# Designing a minibinder against Cmr5

The target was the CRISPR type III-B/RAMP module-associated protein Cmr5, from an unclassified Thermococcus.

Target sequence: MSTEQERAKFAYDKVSGIKGKGFEDDYKSYVKRAPAMILTNGLIQTLAYYKSKSKGADAYEELFNQINEWLKSMGYFKEDCNENRVNNVLEWLIKCANDIEIYMATLETLSLLNWLKRFADAMIGKKGEKS

Starting binder sequence: DDEDDELLREYIRRRLPVLRPMRPRLEDELARLERALGRSGGADAERIRRKIEKIRFLLSRIETFIEENQ

A model of the two together, with the target as the first chain:
């Protein structure tokens, strides 16, 4: 299975799990704005923003967790990096990642977001629309 | 939305000229580290192995990304 197929499968499964939850509309809105925020402010600032805005069990936490899980599954980081202990992707980016790692993680996240946006558009309905 | 998708794809494609020269630079660094590993032991060898692992991972990701975006 190609990496693009793996991105699509992961994104499909995640959005399928969000459909019908109370925060689904917020999630759709946030995931559609995420690429522009990353392009403007960078991956680190965007992830820090999600952490700062989340109140638990909401769309910000869900989007953060999806990016974190994907980058971890791809091998970008582990809990132990160069004698540092990290609990999530944001800590890895701050404490351990070099410039090339940040650059590649950013491109990977944008590639994933493209699929998350498409499935959110397809699966999470808008008020007054056919879906 | 189609316009937003097109801008994102164009941004990603514009990164190919940045990625292509990274590959030989990382390959050169990998070769230097592999030679240094052969001369090292203990904590120095473990540190060099971690750097080698990171570079091999990054090379794999760069190649995949170039292939995906032609």
């Amino acid at each position: 299975m190609s990496t693009e197929q793996e991105r699509a499968k992961f994104a499909y499964d995640k959005v399928s799990g969000i459909k019908g939850k109370g925060f689904e509309d917020d999630y759709k809105s946030y995931v559609k704005r995420a690429p522009a925020m990353i392009l403007t402010n960078g991956l680190i600032q965007t992830l820090a923003y999600y952490k700062s805005k989340s109140k638990g069990a909401d769309a910000y936490e869900e989007l953060f967790n999806q990016i974190n899980e994907w980058l971890k599954s791809m091998g970008y980081f582990k809990e132990d990096c160069n004698e540092n202990r990290v609990n999530n992707v944001l800590e890895w980016l701050i404490k351990c990642a070099n410039d090339i790692e940040i650059y590649m993680a950013t491109l990977e996240t944008l590639s994933l977001l493209n699929w998350l946006k498409r499935f959110a558009d397809a699966m999470i309905g808008k008020k007054g629309e056919k879906s | 939305d189609d316009e937003d998708d097109e801008l994102l794809r164009e941004y990603i494609r514009r990164r190919l000229p940045v990625l292509r020269p990274m590959r030989p630079r990382l390959e050169d660094e990998l070769a230097r580290l592999e030679r240094a590993l052969g001369r090292s032991g203990g904590a120095d060898a473990e540190r060099i192995r971690r750097k080698i692992e990171k570079i091999r991972f990054l090379l794999s990701r760069i190649e995949t990304f170039i292939e995906e975006n032609q």

Every complex described here was modelled, and every binding outcome is a prediction from those models, not a measurement.

## The binding faces of the two helices

We began with Leu8 to Ile, in the binder's first helix, which likely made it a looser binder than the starting design. Leucine had rested against the target's Leu110 and Asn114. Isoleucine kept both and added Pro35, while the binder's Phe65 gained the target's Met104 and Glu108, so the contacts do not explain the decline. Isoleucine branches closer to the backbone and may have sat less comfortably in the helix.

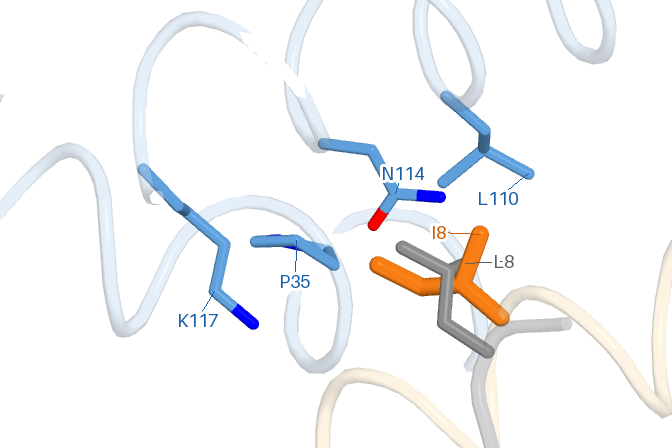
Leu8 to Ile near the target's Pro35, Leu110, Asn114 and Lys117, with the old side chain in gray, the new one in orange and target residues in blue. Only one of the repeated predictions is pictured each time, with dashes for its possible hydrogen bonds; the discussion ignores those that don't recur across predictions.

Next we evaluated Leu19 to Asn together with Leu58 to Tyr, which hurt predicted binding badly. Leu19, in the first helix, had covered the target's Tyr103, Met104 and Leu107; asparagine kept only Tyr103, with a hydrogen bond. Leu58, in the second helix, had lain against the target's Ile100, Glu101 and Met104. Tyrosine instead met Met104, Leu107 and Glu108, hydrogen bonding to Glu108 and Ser111, and the binder took a different pose. The new polar bonds apparently could not make up for the original leucine packing.

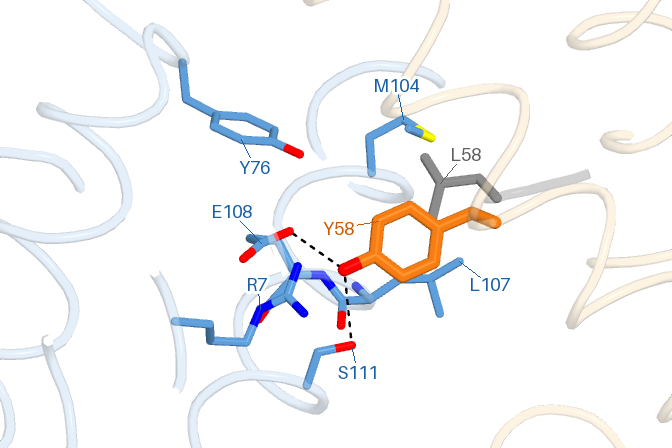
Leu58 to Tyr, with the old binder laid onto the new pose, near the target's Arg7, Tyr76, Met104, Leu107, Glu108 and Ser111.

After Phe65 to Trp, in the second helix, the predicted affinity was lower than that of the starting design. Both rings lay against the target's Leu107. The larger one found no additional partner, so it may have brought bulk that this spot could not use.

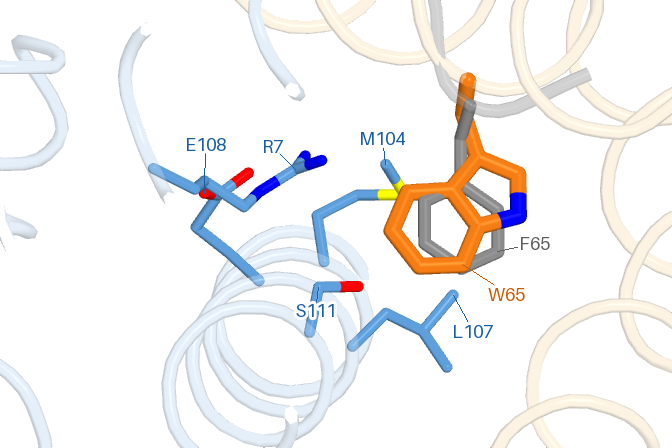
Phe65 to Trp beside the target's Arg7, Met104, Leu107, Glu108 and Ser111.

Per the model, Arg61 to Asn probably lowered affinity a great deal. That may surprise you, because this second-helix arginine sat near the target's Arg7, and like charges repel. Yet with asparagine the binder could not be placed reliably at all, which leaves no contacts to interpret. Perhaps the long side chain offered something that outweighed the repulsion.

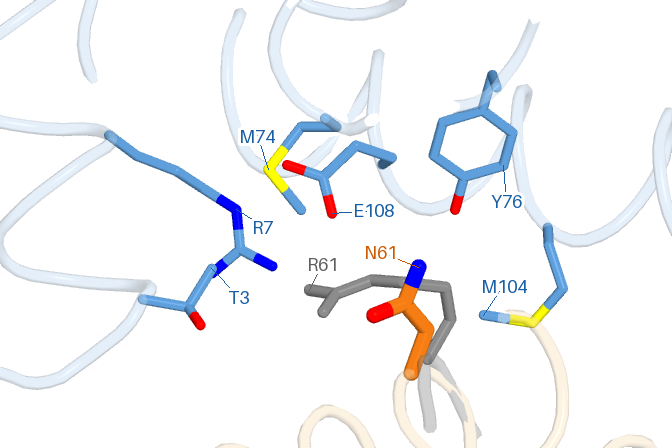
Arg61 to Asn among the target's Thr3, Arg7, Met74, Tyr76, Met104 and Glu108.

Glu53 to Asp with Phe57 to Tyr, both in the second helix, likely made a much looser binder. Glu53 had formed a salt bridge with the target's Lys78, which the shorter aspartate lost. Phe57 had rested on the target's Met74, Gly75 and Tyr76; tyrosine kept Gly75 and hydrogen bonded to the Met74 backbone. The binder's Met22 and Arg25 picked up contacts around the target's Ile100, but its Leu58 lost both Ile100 and Met104. That disturbed packing may have been the cost, though we cannot assign it to either replacement.

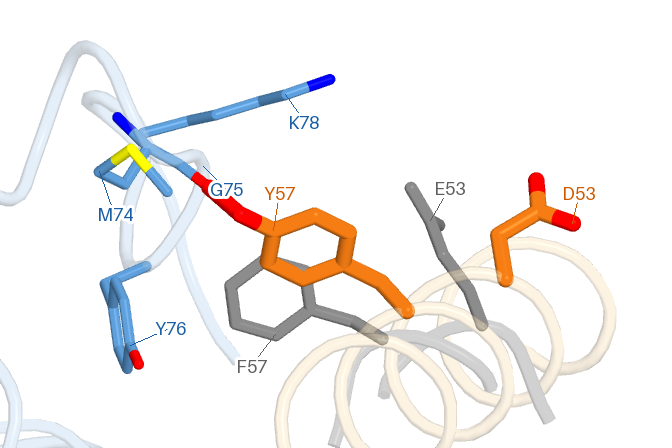
Phe57 to Tyr and Glu53 to Asp near the target's Met74, Gly75, Tyr76 and Lys78.

## The start of the first helix and the surface around the target's Met104

Still on the starting design, we evaluated Asp5 to Gln, which hurt predicted binding. Aspartate, early in the first helix, had formed a salt bridge with the target's Lys117. Glutamine instead lay against Arg118 and hydrogen bonded to it, and the bridge between the binder's Glu53 and the target's Lys78 also disappeared. This exchange seemed a poor one, although it did not establish that position 5 needed a charge.

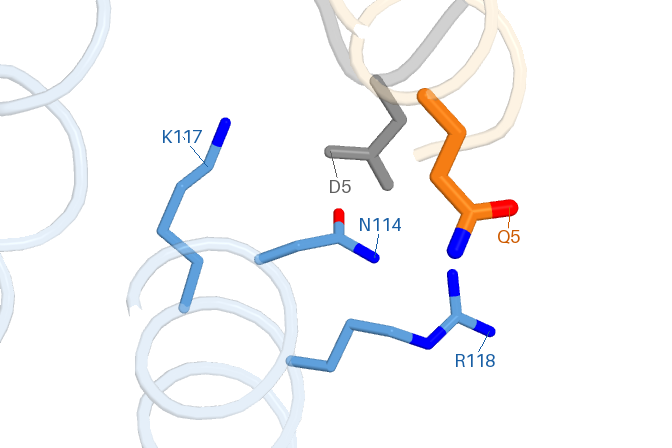
Asp5 to Gln beside the target's Asn114, Lys117 and Arg118.

After Phe57 to Val and Phe65 to Ile, the predicted affinity was far lower, and the model found no dependable pose. The two rings had covered the target's Met74 to Tyr76 and its Leu107, respectively. Both replacements were nonpolar, which suggests that size or shape mattered in at least one of these places.

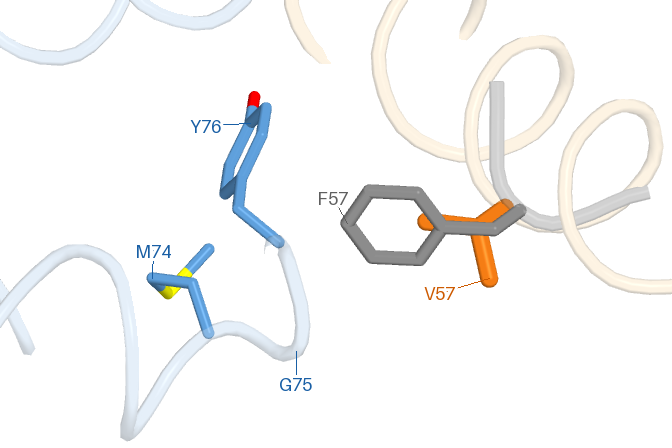
Phe57 to Val, with the variant laid onto the earlier pose, near the target's Met74, Gly75 and Tyr76.

Per the model, Asp5 to Val with Ala43 to Arg probably boosted affinity, and this became the best design so far, with both replacements carried forward. Valine gave up the salt bridge to the target's Lys117 but settled against Asn114, with a backbone hydrogen bond. The binder's Ile12 also gained the target's Leu110 and Ser111. Position 43, in the second helix, had no lasting target contact before or after. A compact side chain may have seated the first helix more closely, but arginine could have helped indirectly, and neither was tested alone.

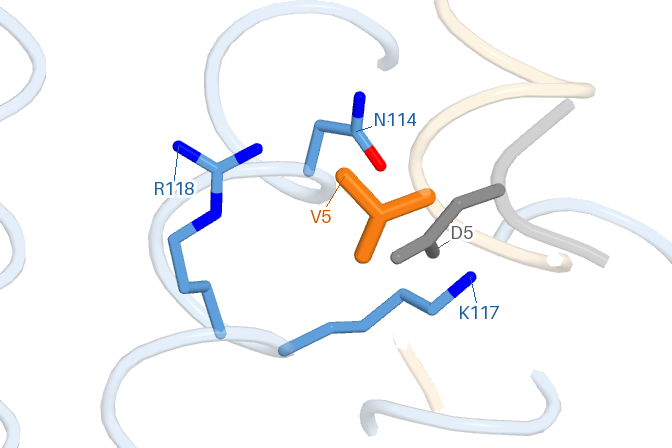
Asp5 to Val beside the target's Asn114, Lys117 and Arg118.

Ile62 to Ala likely made a much looser binder than the best design so far. This second-helix isoleucine had pressed against the target's Met104, which alanine hardly reached. The binder's Glu68 gained the target's Glu4, but Val5 lost its hydrogen bond and Ile12 its new contacts. Removing that nonpolar bulk seemed to unsettle both helices.

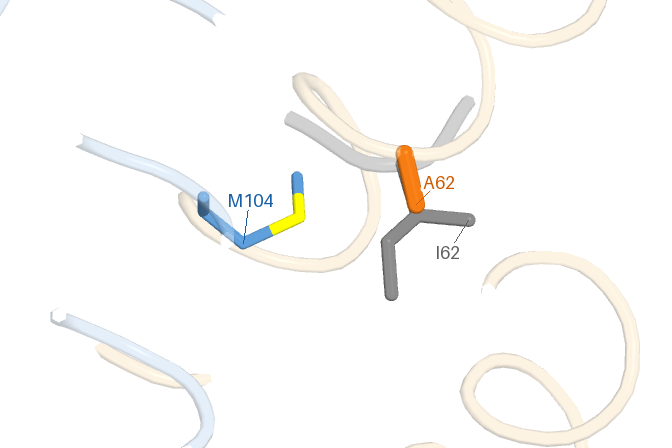
Ile62 to Ala next to the target's Met104.

We then evaluated Ile12 to His with Leu58 to Asn, which hurt predicted binding severely. Like isoleucine, histidine touched the target's Leu110, and it made hydrogen bonds to Ser111 and the Leu107 backbone. Asparagine kept only the target's Ile100, losing Glu101 and Met104. The binder's Arg15 gained a hydrogen bond to the target's Tyr103, while Val5 lost its own. Again, extra hydrogen bonds apparently failed to pay for lost nonpolar packing, though either replacement could have been responsible.

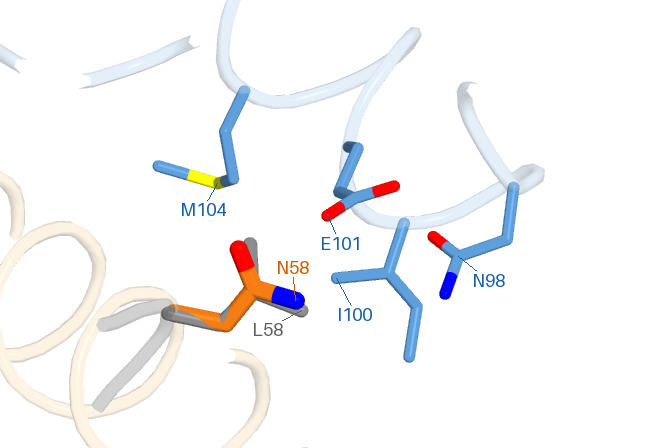
Leu58 to Asn near the target's Asn98, Ile100, Glu101 and Met104.

## Along the binder's first helix

After Leu8 to Thr and Ile55 to Thr, the predicted affinity was lower than that of the best design so far. Leu8 by now reached the target's Pro35 as well as Leu110 and Asn114, and threonine lost Pro35. The binder's Arg61 gained the target's Met74, but Val5's hydrogen bond and Ile12's contacts went. Position 55, in the second helix, had no regular target partner either way, so any effect there may have come through the binder's own fold.

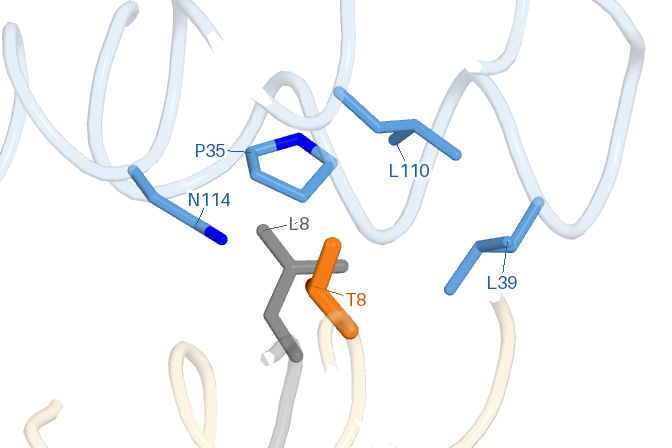
Leu8 to Thr near the target's Pro35, Leu39, Leu110 and Asn114.

Per the model, Leu19 to Asn, this time alone, probably lowered affinity. Leucine had been lying on the target's Tyr103 and Met104, whereas asparagine held no consistent contact. The binder's Arg61 again gained the target's Met74, but Val5 no longer packed against Asn114, nor Ile12 against Ser111. A short polar amide seemed a poor match for an aromatic ring and a methionine.

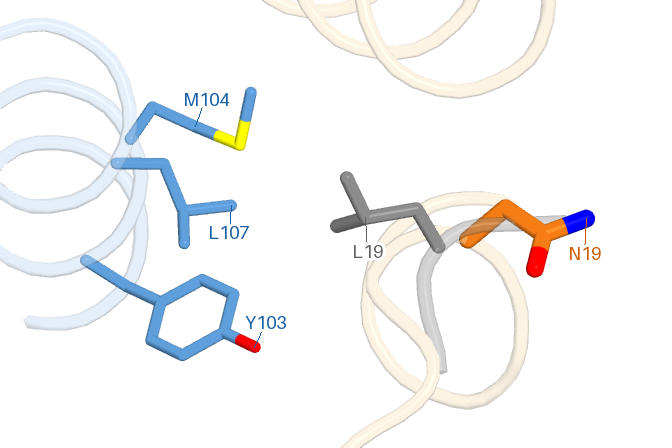
Leu19 to Asn beside the target's Tyr103, Met104 and Leu107.

Arg15 to Gln likely made a tighter binder, and it was carried forward into the new best design so far. Arginine had rested on the target's Leu107. Glutamine kept that contact and added a hydrogen bond to Tyr103. Here a polar bond came with the packing intact, and a neutral side chain may also have been easier to bury beside a leucine.

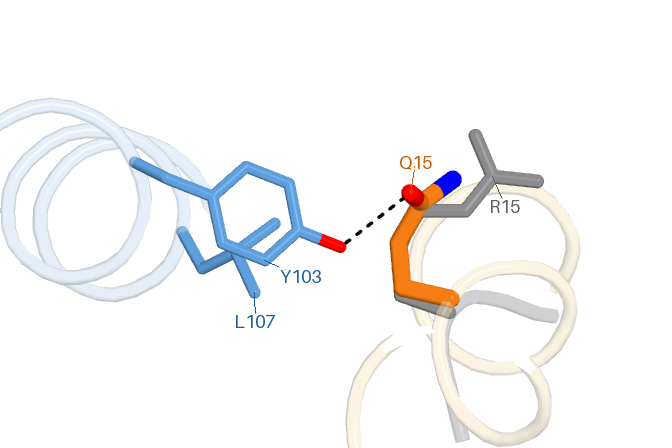
Arg15 to Gln beside the target's Tyr103 and Leu107.

## The binder's ends and the aromatic residues of its second helix

Binding was evaluated for Thr64 to Ile, which neither clearly helped nor hurt in the prediction, so the best design so far stood. Threonine, late in the second helix, had lain against the target's Thr3, and isoleucine only brushed it. The binder's Phe65 also lost the target's Met104 and Glu108, suggesting that these particular contacts contributed little.

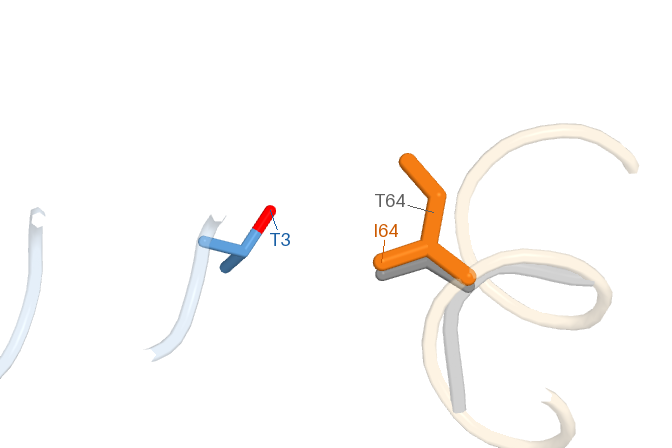
Thr64 to Ile next to the target's Thr3.

After Asp4 to Val, the predicted affinity was lower. Aspartate, near the start of the first helix, had only grazed the target's Lys32 and Lys117. Valine lay against Lys117, but the binder's Val5 lost its backbone hydrogen bond. A negative charge can attract lysines without close contact, and can stabilize the start of a helix, so either role may have been missed.

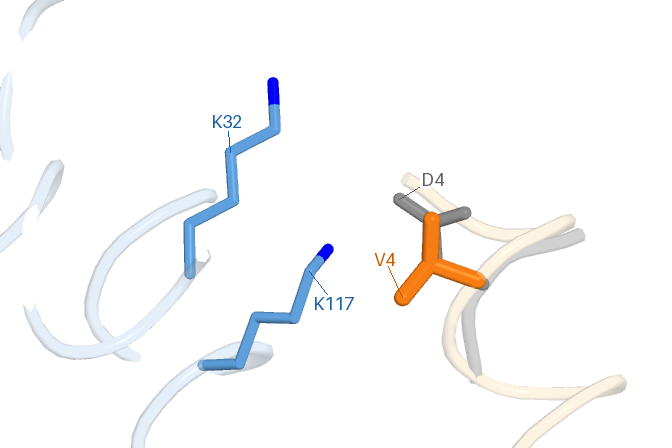
Asp4 to Val near the target's Lys32 and Lys117.

Per the model, Leu8 to Thr with Thr64 to Ile probably left affinity about where it was, and neither was kept. Threonine retained the target's Leu110 and Asn114 but lost Pro35, and isoleucine again scarcely met Thr3. Val5's hydrogen bond disappeared without an evident penalty, so it seemed dispensable. The earlier decline with Thr8 may therefore have reflected its companion, Ile55 to Thr, or the different background.

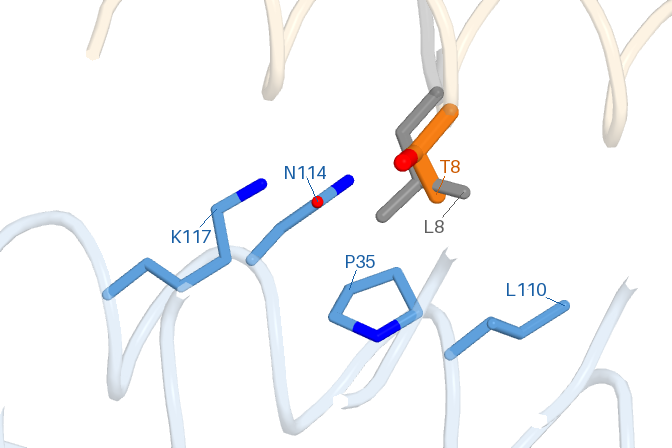
Leu8 to Thr near the target's Pro35, Leu110, Asn114 and Lys117.

Asp1 to Tyr with Glu68 to Pro likely made the binder neither tighter nor looser, and we kept the best design so far. Asp1, at the binder's tip, had only skimmed the target's Lys32 and Asp121, whereas tyrosine lay against Lys117 and Arg118. Proline, near the end of the second helix, lost glutamate's salt bridge to the target's Arg7. Gain and loss may have cancelled, but the pose also changed, making them hard to separate.

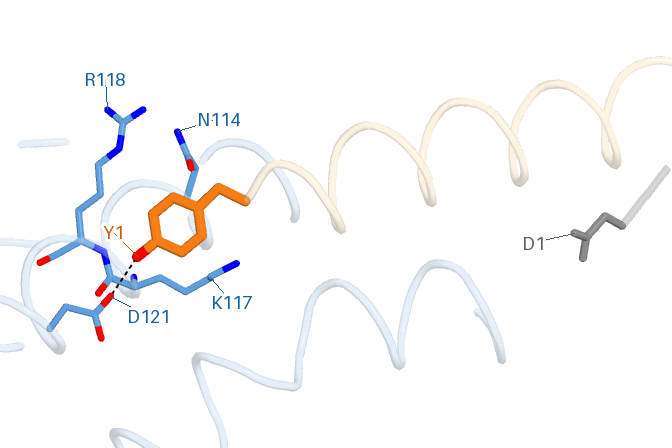
Asp1 to Tyr, with the old binder laid onto the new pose, near the target's Asn114, Lys117, Arg118 and Asp121.

We evaluated Leu8 to Thr with Phe65 to His, which had no clear effect on predicted binding and was not carried forward. Threonine again lost the target's Pro35, and Val5 its hydrogen bond. Histidine kept the target's Leu107 but gave up Met104 and Glu108. Meanwhile the binder's Gln15 gained packing on the target's Tyr103, and its Glu68 on Glu4. A modest ring over Leu107 may have been enough at position 65.

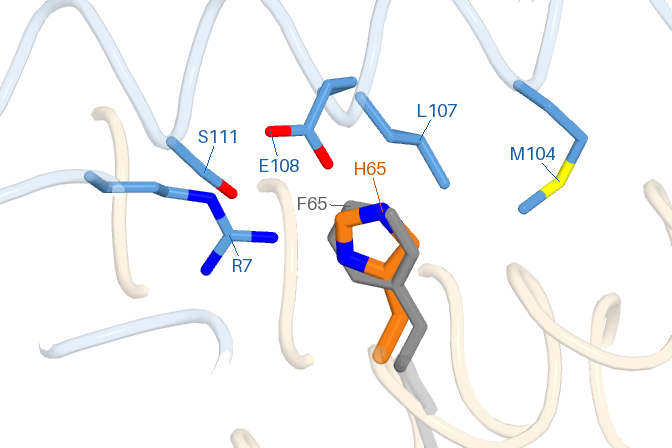
Phe65 to His beside the target's Arg7, Met104, Leu107, Glu108 and Ser111.

After Val18 to Lys and Phe57 to Ser, the predicted affinity was lower than that of the best design so far. Val18, in the first helix, had rested on the target's Tyr103, which lysine only just reached. Serine held none of phenylalanine's contacts with the target's Met74, Gly75 and Tyr76. The binder's Arg61 formed hydrogen bonds to the Met74 and Gly75 backbone, while Phe65 lost the target's Glu108. Those bonds apparently could not compensate for uncovering two patches.

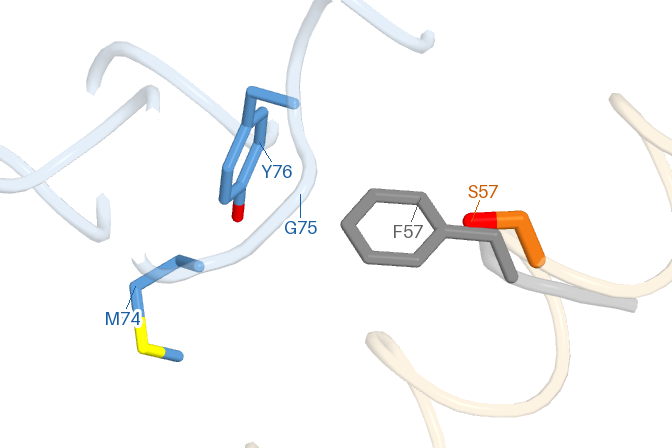
Phe57 to Ser near the target's Met74, Gly75 and Tyr76.

## The whole interface

The best design overall carried Asp5 to Val, Arg15 to Gln and Ala43 to Arg. It was predicted to bind better than the starting design, with a confidently modelled interface.

Final binder sequence: DDEDVELLREYIRRQLPVLRPMRPRLEDELARLERALGRSGGRDAERIRRKIEKIRFLLSRIETFIEENQ

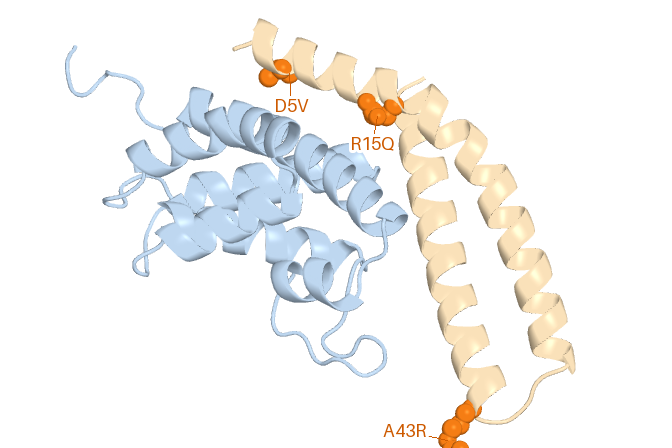
The whole final complex, with the target in pale blue, the binder in pale orange and the side chains that differ from the start as orange spheres.

So what does this target want? The predictions favored nonpolar coverage of its helix running from Ile100 to Leu110, especially around Met104. The binder's Leu19 and Ile62 had the clearest support, since each was replaced alone and predicted binding suffered. Leu58 and Phe57 also looked important, with the phenylalanine covering the target's Met74 to Tyr76, although both were changed only in pairs. The binder's Tyr11, Ile12, Val18 and Met22 extended the nonpolar face.

Among polar residues, the predictions favored glutamine at binder position 15, bonding to the target's Tyr103 while still covering Leu107. They also favored keeping the acidic Asp4, and Arg61, which ended up against the target's Tyr76. Val5, against the target's Asn114 and Arg118, was favored in combination with Arg43. Position 65 took phenylalanine or, in one pairing, histidine, but tryptophan was disfavored. Position 8 preferred leucine to isoleucine and tolerated threonine in two of three designs, while position 64 and the binder's ends seemed forgiving.

Above all, the predictions argued against shrinking the central nonpolar side chains or trading their packing for hydrogen bonds. The polar replacement that helped on its own added a bond and kept the packing that was already there.